Designing a helical minibinder against a CoA-binding domain-containing protein

This site poses a mixed chemical problem. A nonpolar helix rich in leucine, valine and alanine lies beside proline- and glycine-containing loops, with a tyrosine and several lysines nearby. A binder has to cover the greasy surface while accommodating charged side chains and polar backbone groups that would otherwise face water.

The target was a CoA-binding domain-containing protein, used with this sequence: MTTLDPIDQFLQGNVFAVVGASDNRQKYGNKVLMAYLKSGYRAIPVNPTADEIEGQVVYPNLSAIAEPVHGVSVITPPSVTEKVVREAIDLGIQHIWLQPGAESETAIRIAQEAGVEMLHSGPCLLVALALR

The starting design was a 93-residue minibinder: SPEEKLKMAIMKVLSAAVMFLNGNKGFLKKAEKLLDKLFGKDFAKEFAKKLVKVHDAKSKKEKEKATKALEKINKKQNELLYKMLVRVVKFMQ

The two are predicted to dock like this:
Amino acid sequence: MTTLDPIDQFLQGNVFAVVGASDNRQKYGNKVLMAYLKSGYRAIPVNPTADEIEGQVVYPNLSAIAEPVHGVSVITPPSVTEKVVREAIDLGIQHIWLQPGAESETAIRIAQEAGVEMLHSGPCLLVALALR
Amino acid sequence: SPEEKLKMAIMKVLSAAVMFLNGNKGFLKKAEKLLDKLFGKDFAKEFAKKLVKVHDAKSKKEKEKATKALEKINKKQNELLYKMLVRVVKFMQ
């Protein structure tokens, strides 16, 4: 009952935003988007300049997404991560996963203070999905 | 528990390996440091060398060959880690 690990809790939803998604198939942000899609989730790429990634409509920021978002995977430099986490909290998004390299101590503290469920400093999304 | 701590440590190694394979070069050293702590320096260096070969593969055939070479590094203490890594590499393809 209370034995769901935090990764399983994060993955109980069906709609995820991928902030830092990339059209470059060699980049981690592309791999994360594709991992969600391969696994049957609705995944919404967020990128400030792209219009379409892997056949998905891209939004410039989280606020532009017109549907409820269960969780956010964050693949940005730490200073950008802080801004993304503040935006997610302001929108009422309850689940955030900072991917390796995106960690910001300020962002972690802000999420903790807001009571948002945050995965950080653990396994990345690809490993979690690949081994399920 | 000790088993859960080991599982998390292995997941962190695999995550660092994934980050390296996808262009984040500083993560190779992070994976090596984690493995040194878990399994010793010789194993960590061997793992890093094999991971670099997968990263440097220029063709699908070369990448498949380098990935299969991971399976041949099959000592009892390391068997689970390499099986998981191969699974993760194939998932990314």

All structures and binding effects here were predicted by a model, so experiments might show something different. Each mutant was made from the working design, meaning the best one up to that point, and compared with it. Changes always refer to binder residues.

In terms of predicted binding, N22E was neither a gain nor a loss relative to the starting design. The asparagine, in helix 1, had rested against target Y28 and K31. Glutamate formed a salt bridge with K31 but let go of Y28, as did binder V18. The new charge pair may have only made up for the lost contact with the ring, and the change was not kept.

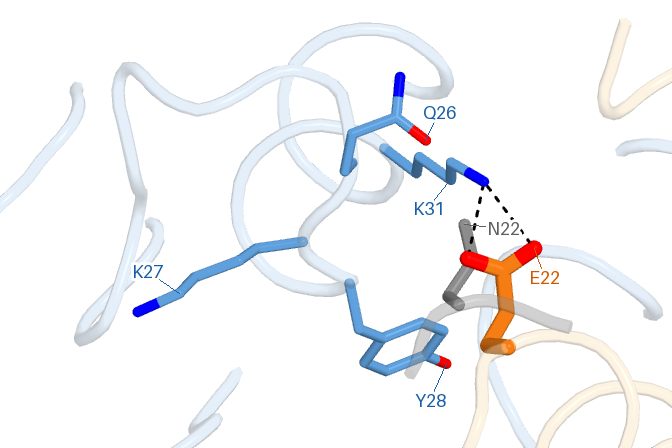
N22E near target Y28 and K31, with the old side chain in gray, the new one in orange and target residues in blue. These views use one predicted model apiece and draw its polar contacts as dashes; the description keeps to bonds found in a majority of the models.

Summary for M84H: a neutral change in the prediction. In helix 5, histidine lay against target L131 just as methionine had, suggesting that this contact could tolerate a more polar partner. Binder S15 gained a hydrogen bond to the backbone of target G122, while binder R87 lost one to the backbone of target A130. M84 stayed.

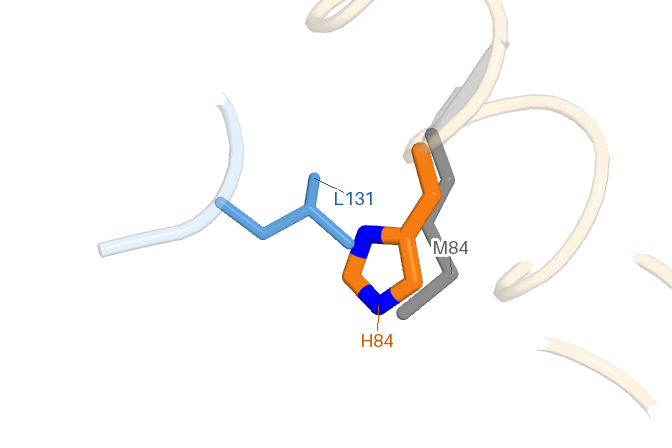
M84H beside target L131.

The binder bearing S15M+F91V was predicted to engage the target far less tightly than the working design. S15, in helix 1, had touched target P123 and C124 and hydrogen-bonded to the C124 backbone. F91, in helix 5, had covered target A35, L129 and A130. The mutant could not be placed reliably on the target, so its contacts were unknown and neither change could be singled out. Both were dropped.

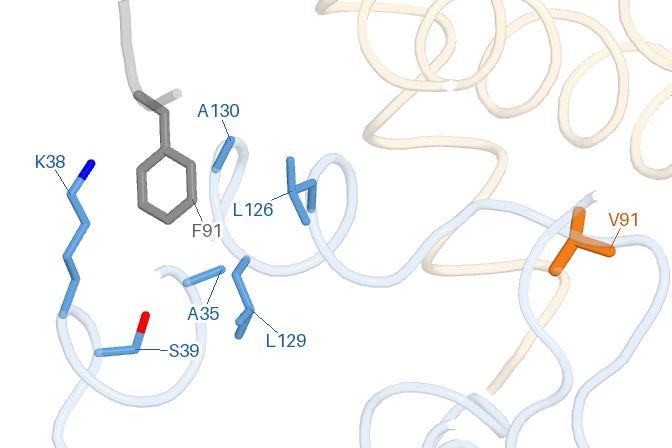
F91V, overlaid on the earlier design's pose, near target A35, K38, L129 and A130.

Consider S15I, which greatly worsened modelled binding. Isoleucine reached target P100 and G122 as well as P123 and C124, but it had no hydroxyl to keep the hydrogen bond to the C124 backbone. Binder V18 also lost touch with target C124 and L126. A bulky side chain probably crowded the loop while leaving a backbone group without its partner. Serine was retained.

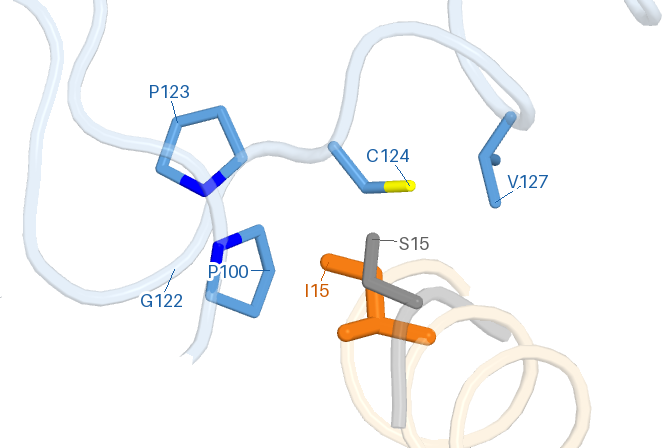
S15I among target P100, G122, P123 and C124.

Computed binding strength for the N22S mutant was higher than for the working design. Serine kept the contacts with both target Y28 and K31, whereas glutamate had kept only the lysine. Elsewhere, binder K12, F91 and M92 gained contacts with target P123, L126 and K31, respectively, although binder R87 lost its hydrogen bond to target A130. The shorter side chain may have let helices 1 and 5 settle closer to the target. N22S was carried forward.

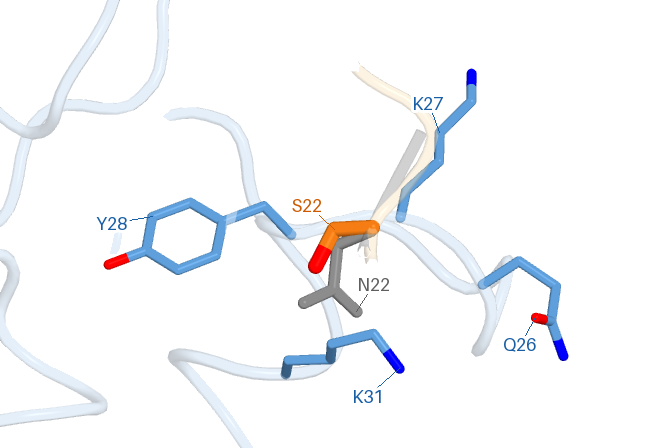
N22S beside target Q26, K27, Y28 and K31.

In terms of predicted binding, K7R+T67I was an improvement over the working design. In helix 1, K7 had made no lasting contact with the target, and arginine only grazed target L131. Position 67, in helix 4, had no consistent target partner as either threonine or isoleucine. The contacts did not explain the gain, and neither change could be credited alone. Both joined the working design.

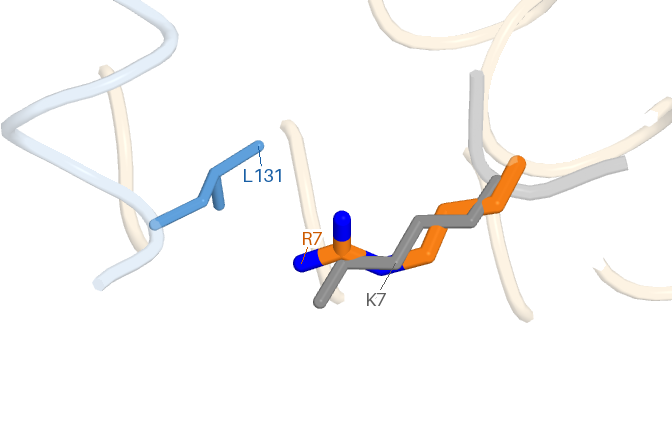
K7R near target L131.

Summary for A17V: a predicted improvement. Neither alanine nor valine at this helix 1 position held a contact with the target, but the interface shifted. Binder S22 gained a hydrogen bond to target K31, binder R87 gained one to the backbone of target R132, and binder M11 met target A128, while binder V88 left target A130. The larger side chain may have acted indirectly, by adjusting the binder's own packing. A17V was kept.

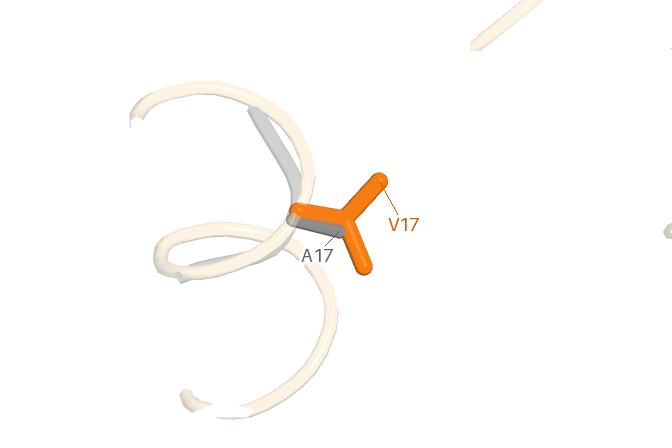
A17V, with no target residue close enough to be drawn.

The binder bearing F27M+Q93A was expected to hold the target far less tightly than the working design. F27, in helix 2, had leaned on target P100, and the terminal Q93 had brushed target K38. Neither replacement kept its contact, and the hydrogen bond from binder S22 to target K31 also disappeared. Losses at separate parts of the interface may have added up, though this mutant could not apportion them. The pair was discarded.

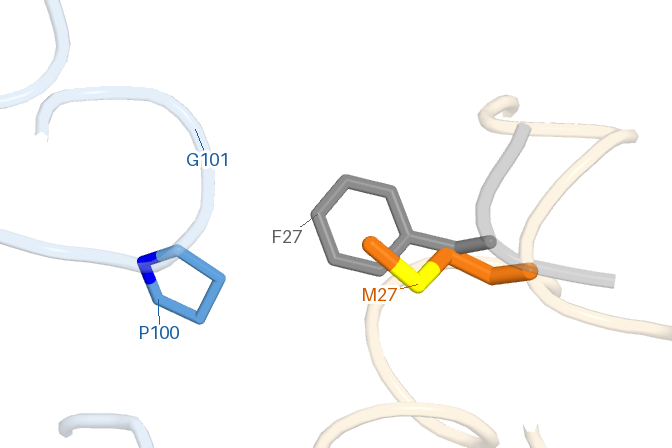
F27M near target P100 and G101.

Consider M19F+M92Y, which weakened predicted binding. In helix 1, F19 kept methionine's contacts with target Y28 and P100 and added C124. In helix 5, Y92 left target K31, reached A35 and A130, and hydrogen-bonded to the backbone of L126. However, binder F91 lost target A35 and L126, and binder V88 lost target V127. One or both new rings may have displaced neighbours that already fitted well, and the methionines stayed.

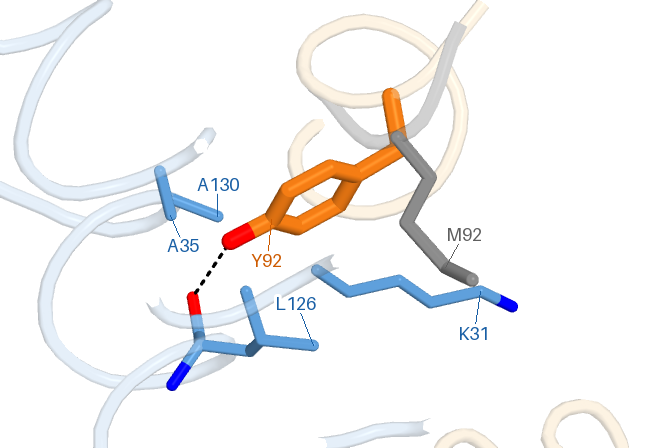
M92Y among target K31, A35, L126 and A130.

Modelled binding strength for the R7K+K76E mutant seemed level with the working design. Restoring lysine removed the faint contact with target L131, and position 76, in helix 4, had no regular target contact with either charge. This hinted that arginine was not essential to the earlier gain from K7R+T67I, although the accompanying charge reversal prevented a clean test. The working design kept R7 and K76.

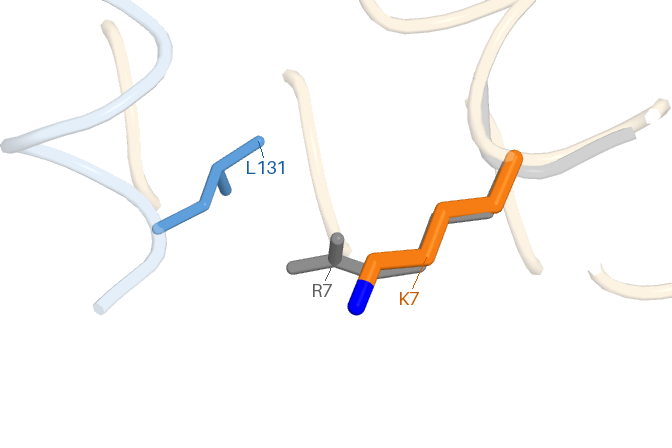
R7K near target L131.

In terms of computed binding, K90R+F91Y was neither a step forward nor a step back. Position 90, in helix 5, stayed out of the interface. Y91 still covered target L129 and A130, but lost phenylalanine's contacts with target A35 and L126 and the backbone hydrogen bond to target K38. Binder M92 also lost its partners, while binder V18 gained target C124. The contacts did not show why these losses cost so little. Neither change was adopted.

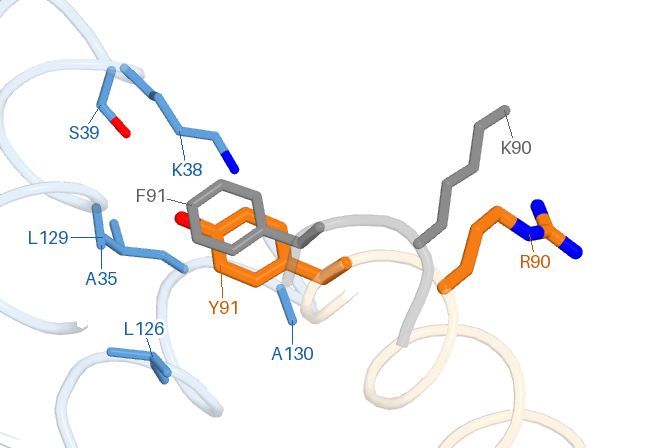
K90R+F91Y near target A35, K38, L126, L129 and A130.

Summary for S15K+F27V: a large predicted setback. K15 touched target P100 and C124, but its hydrogen bond went to the backbone of target G122 in place of C124. The short V27 no longer reached target P100, and binder M8 and M11 both came away from target P123. As with isoleucine, a larger residue at position 15 may have pushed helix 1 off the loop, though F27V could have contributed. Both were rejected.

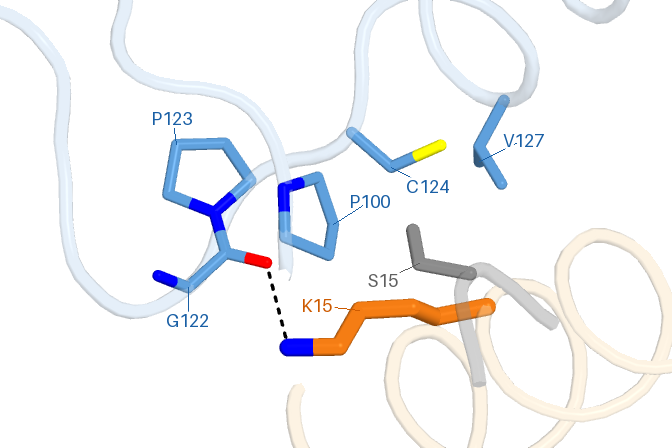
S15K among target P100, G122, P123 and C124.

The binder bearing V18Y engaged the target far less tightly than the working design, according to the prediction. Valine, in helix 1, had sat against target Y28 and L126. Tyrosine kept both and added target V127, but binder L14 lost V127, and binder M8 and M11 lost target P123, with M11 now reaching target I7. The ring was probably too large for this space and shifted the helix. V18 remained.

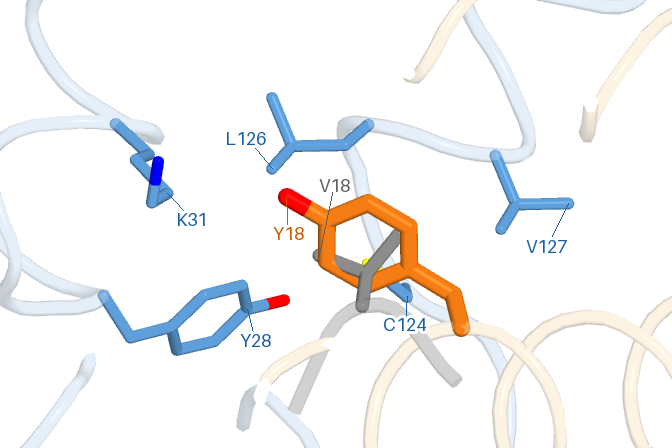
V18Y among target Y28, C124, L126 and V127.

Consider F27W+F91M, which left predicted binding about where it was. Tryptophan lay against target P100 as phenylalanine had, and methionine preserved the contacts with target A35, L126, L129 and A130. Hydrogen bonds to target K38 and K31 were lost, while binder R87 regained one to the backbone of target A130. Nonpolar coverage seemed to matter more at position 91 than an aromatic ring did. The pair was not carried forward.

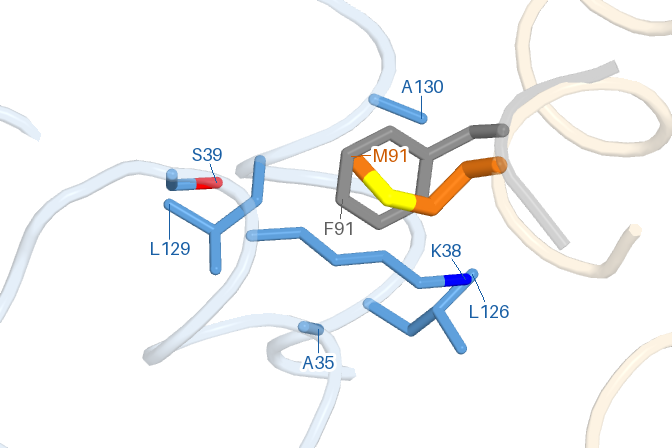
F91M near target A35, L126, L129 and A130.

Predicted binding strength for the V88I mutant was level with the working design. In helix 5, isoleucine met target V127 and L131, the same partners as valine, while binder L14 lost its contact with V127. The extra carbon apparently fitted but reached no new target residue, and valine was kept.

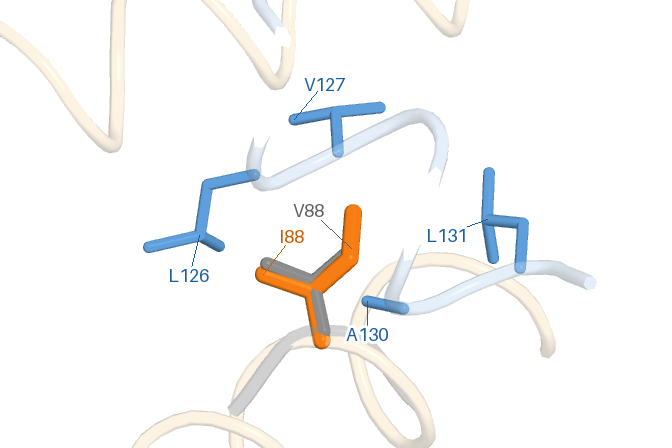
V88I beside target L126, V127, A130 and L131.

In terms of modelled binding, F27M alone was neither a gain nor a loss. Methionine only skimmed target P100, where the phenyl ring had rested, and the other contacts were unchanged. The large loss with F27M+Q93A therefore seemed to come from Q93A or from the combination, although the faint contact between binder Q93 and target K38 hardly explained its size. F27 stayed.

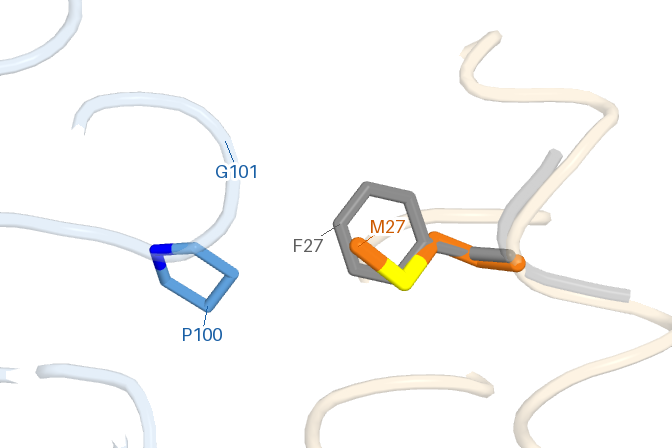
F27M beside target P100 and G101.

Summary for L14I: no predicted change in binding. Both isomers touched target V127 from helix 1, and binder V88 picked up target A130. This nonpolar contact appeared indifferent to where the side chain branched, and leucine was retained.

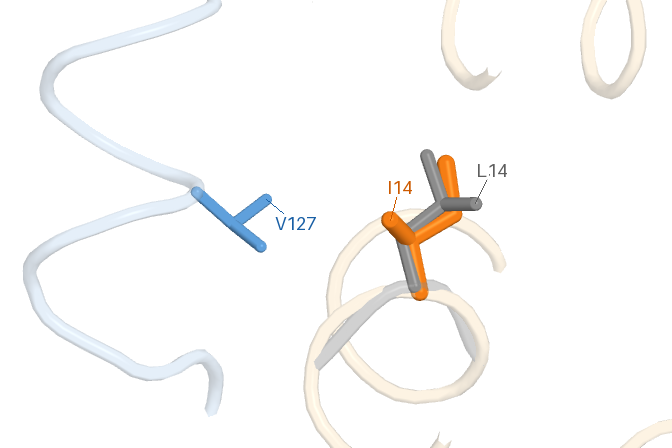
L14I beside target V127.

The best design overall carried K7R+A17V+N22S+T67I. It was predicted to bind far better than the starting design, and its interface was modelled with confidence.

Its sequence was: SPEEKLRMAIMKVLSAVVMFLSGNKGFLKKAEKLLDKLFGKDFAKEFAKKLVKVHDAKSKKEKEKAIKALEKINKKQNELLYKMLVRVVKFMQ

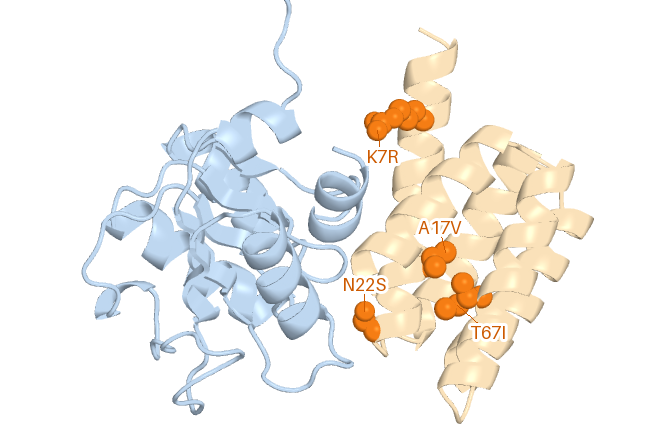
The whole final complex, with the target in pale blue, the binder in pale orange and side chains that differ from the start as orange spheres.

Taken together, the predictions favored a binder that laid a mostly nonpolar face, formed by helices 1 and 5, against the target. Binder M11, L14, M84, V88, F91 and M92 covered the target helix from L126 to L131, and binder R87 hydrogen-bonded to the backbone at its end. Binder M8 and K12 lay on the target loop around P123, binder V18 and M19 met target Y28, and binder M19 and F27 covered target P100.

Along helix 1, the predictions favored small side chains: serine at position 15 to bond with the target C124 backbone, valine over tyrosine at 18, and serine at 22 beside target Y28 and K31. They also favored valine at 17 and the pair R7 and I67, despite little or no direct contact. Positions 14 and 88 accepted isoleucine, 84 accepted histidine, and 27 and 91 accepted other large, mostly nonpolar residues, all without gain. The changes to avoid were added bulk at 15 or 18, aromatic rings at 19 and 92 together, and Q93A combined with F27M. Larger side chains often touched more of the target, but predicted binding tended to suffer when their neighbours lost contacts in exchange.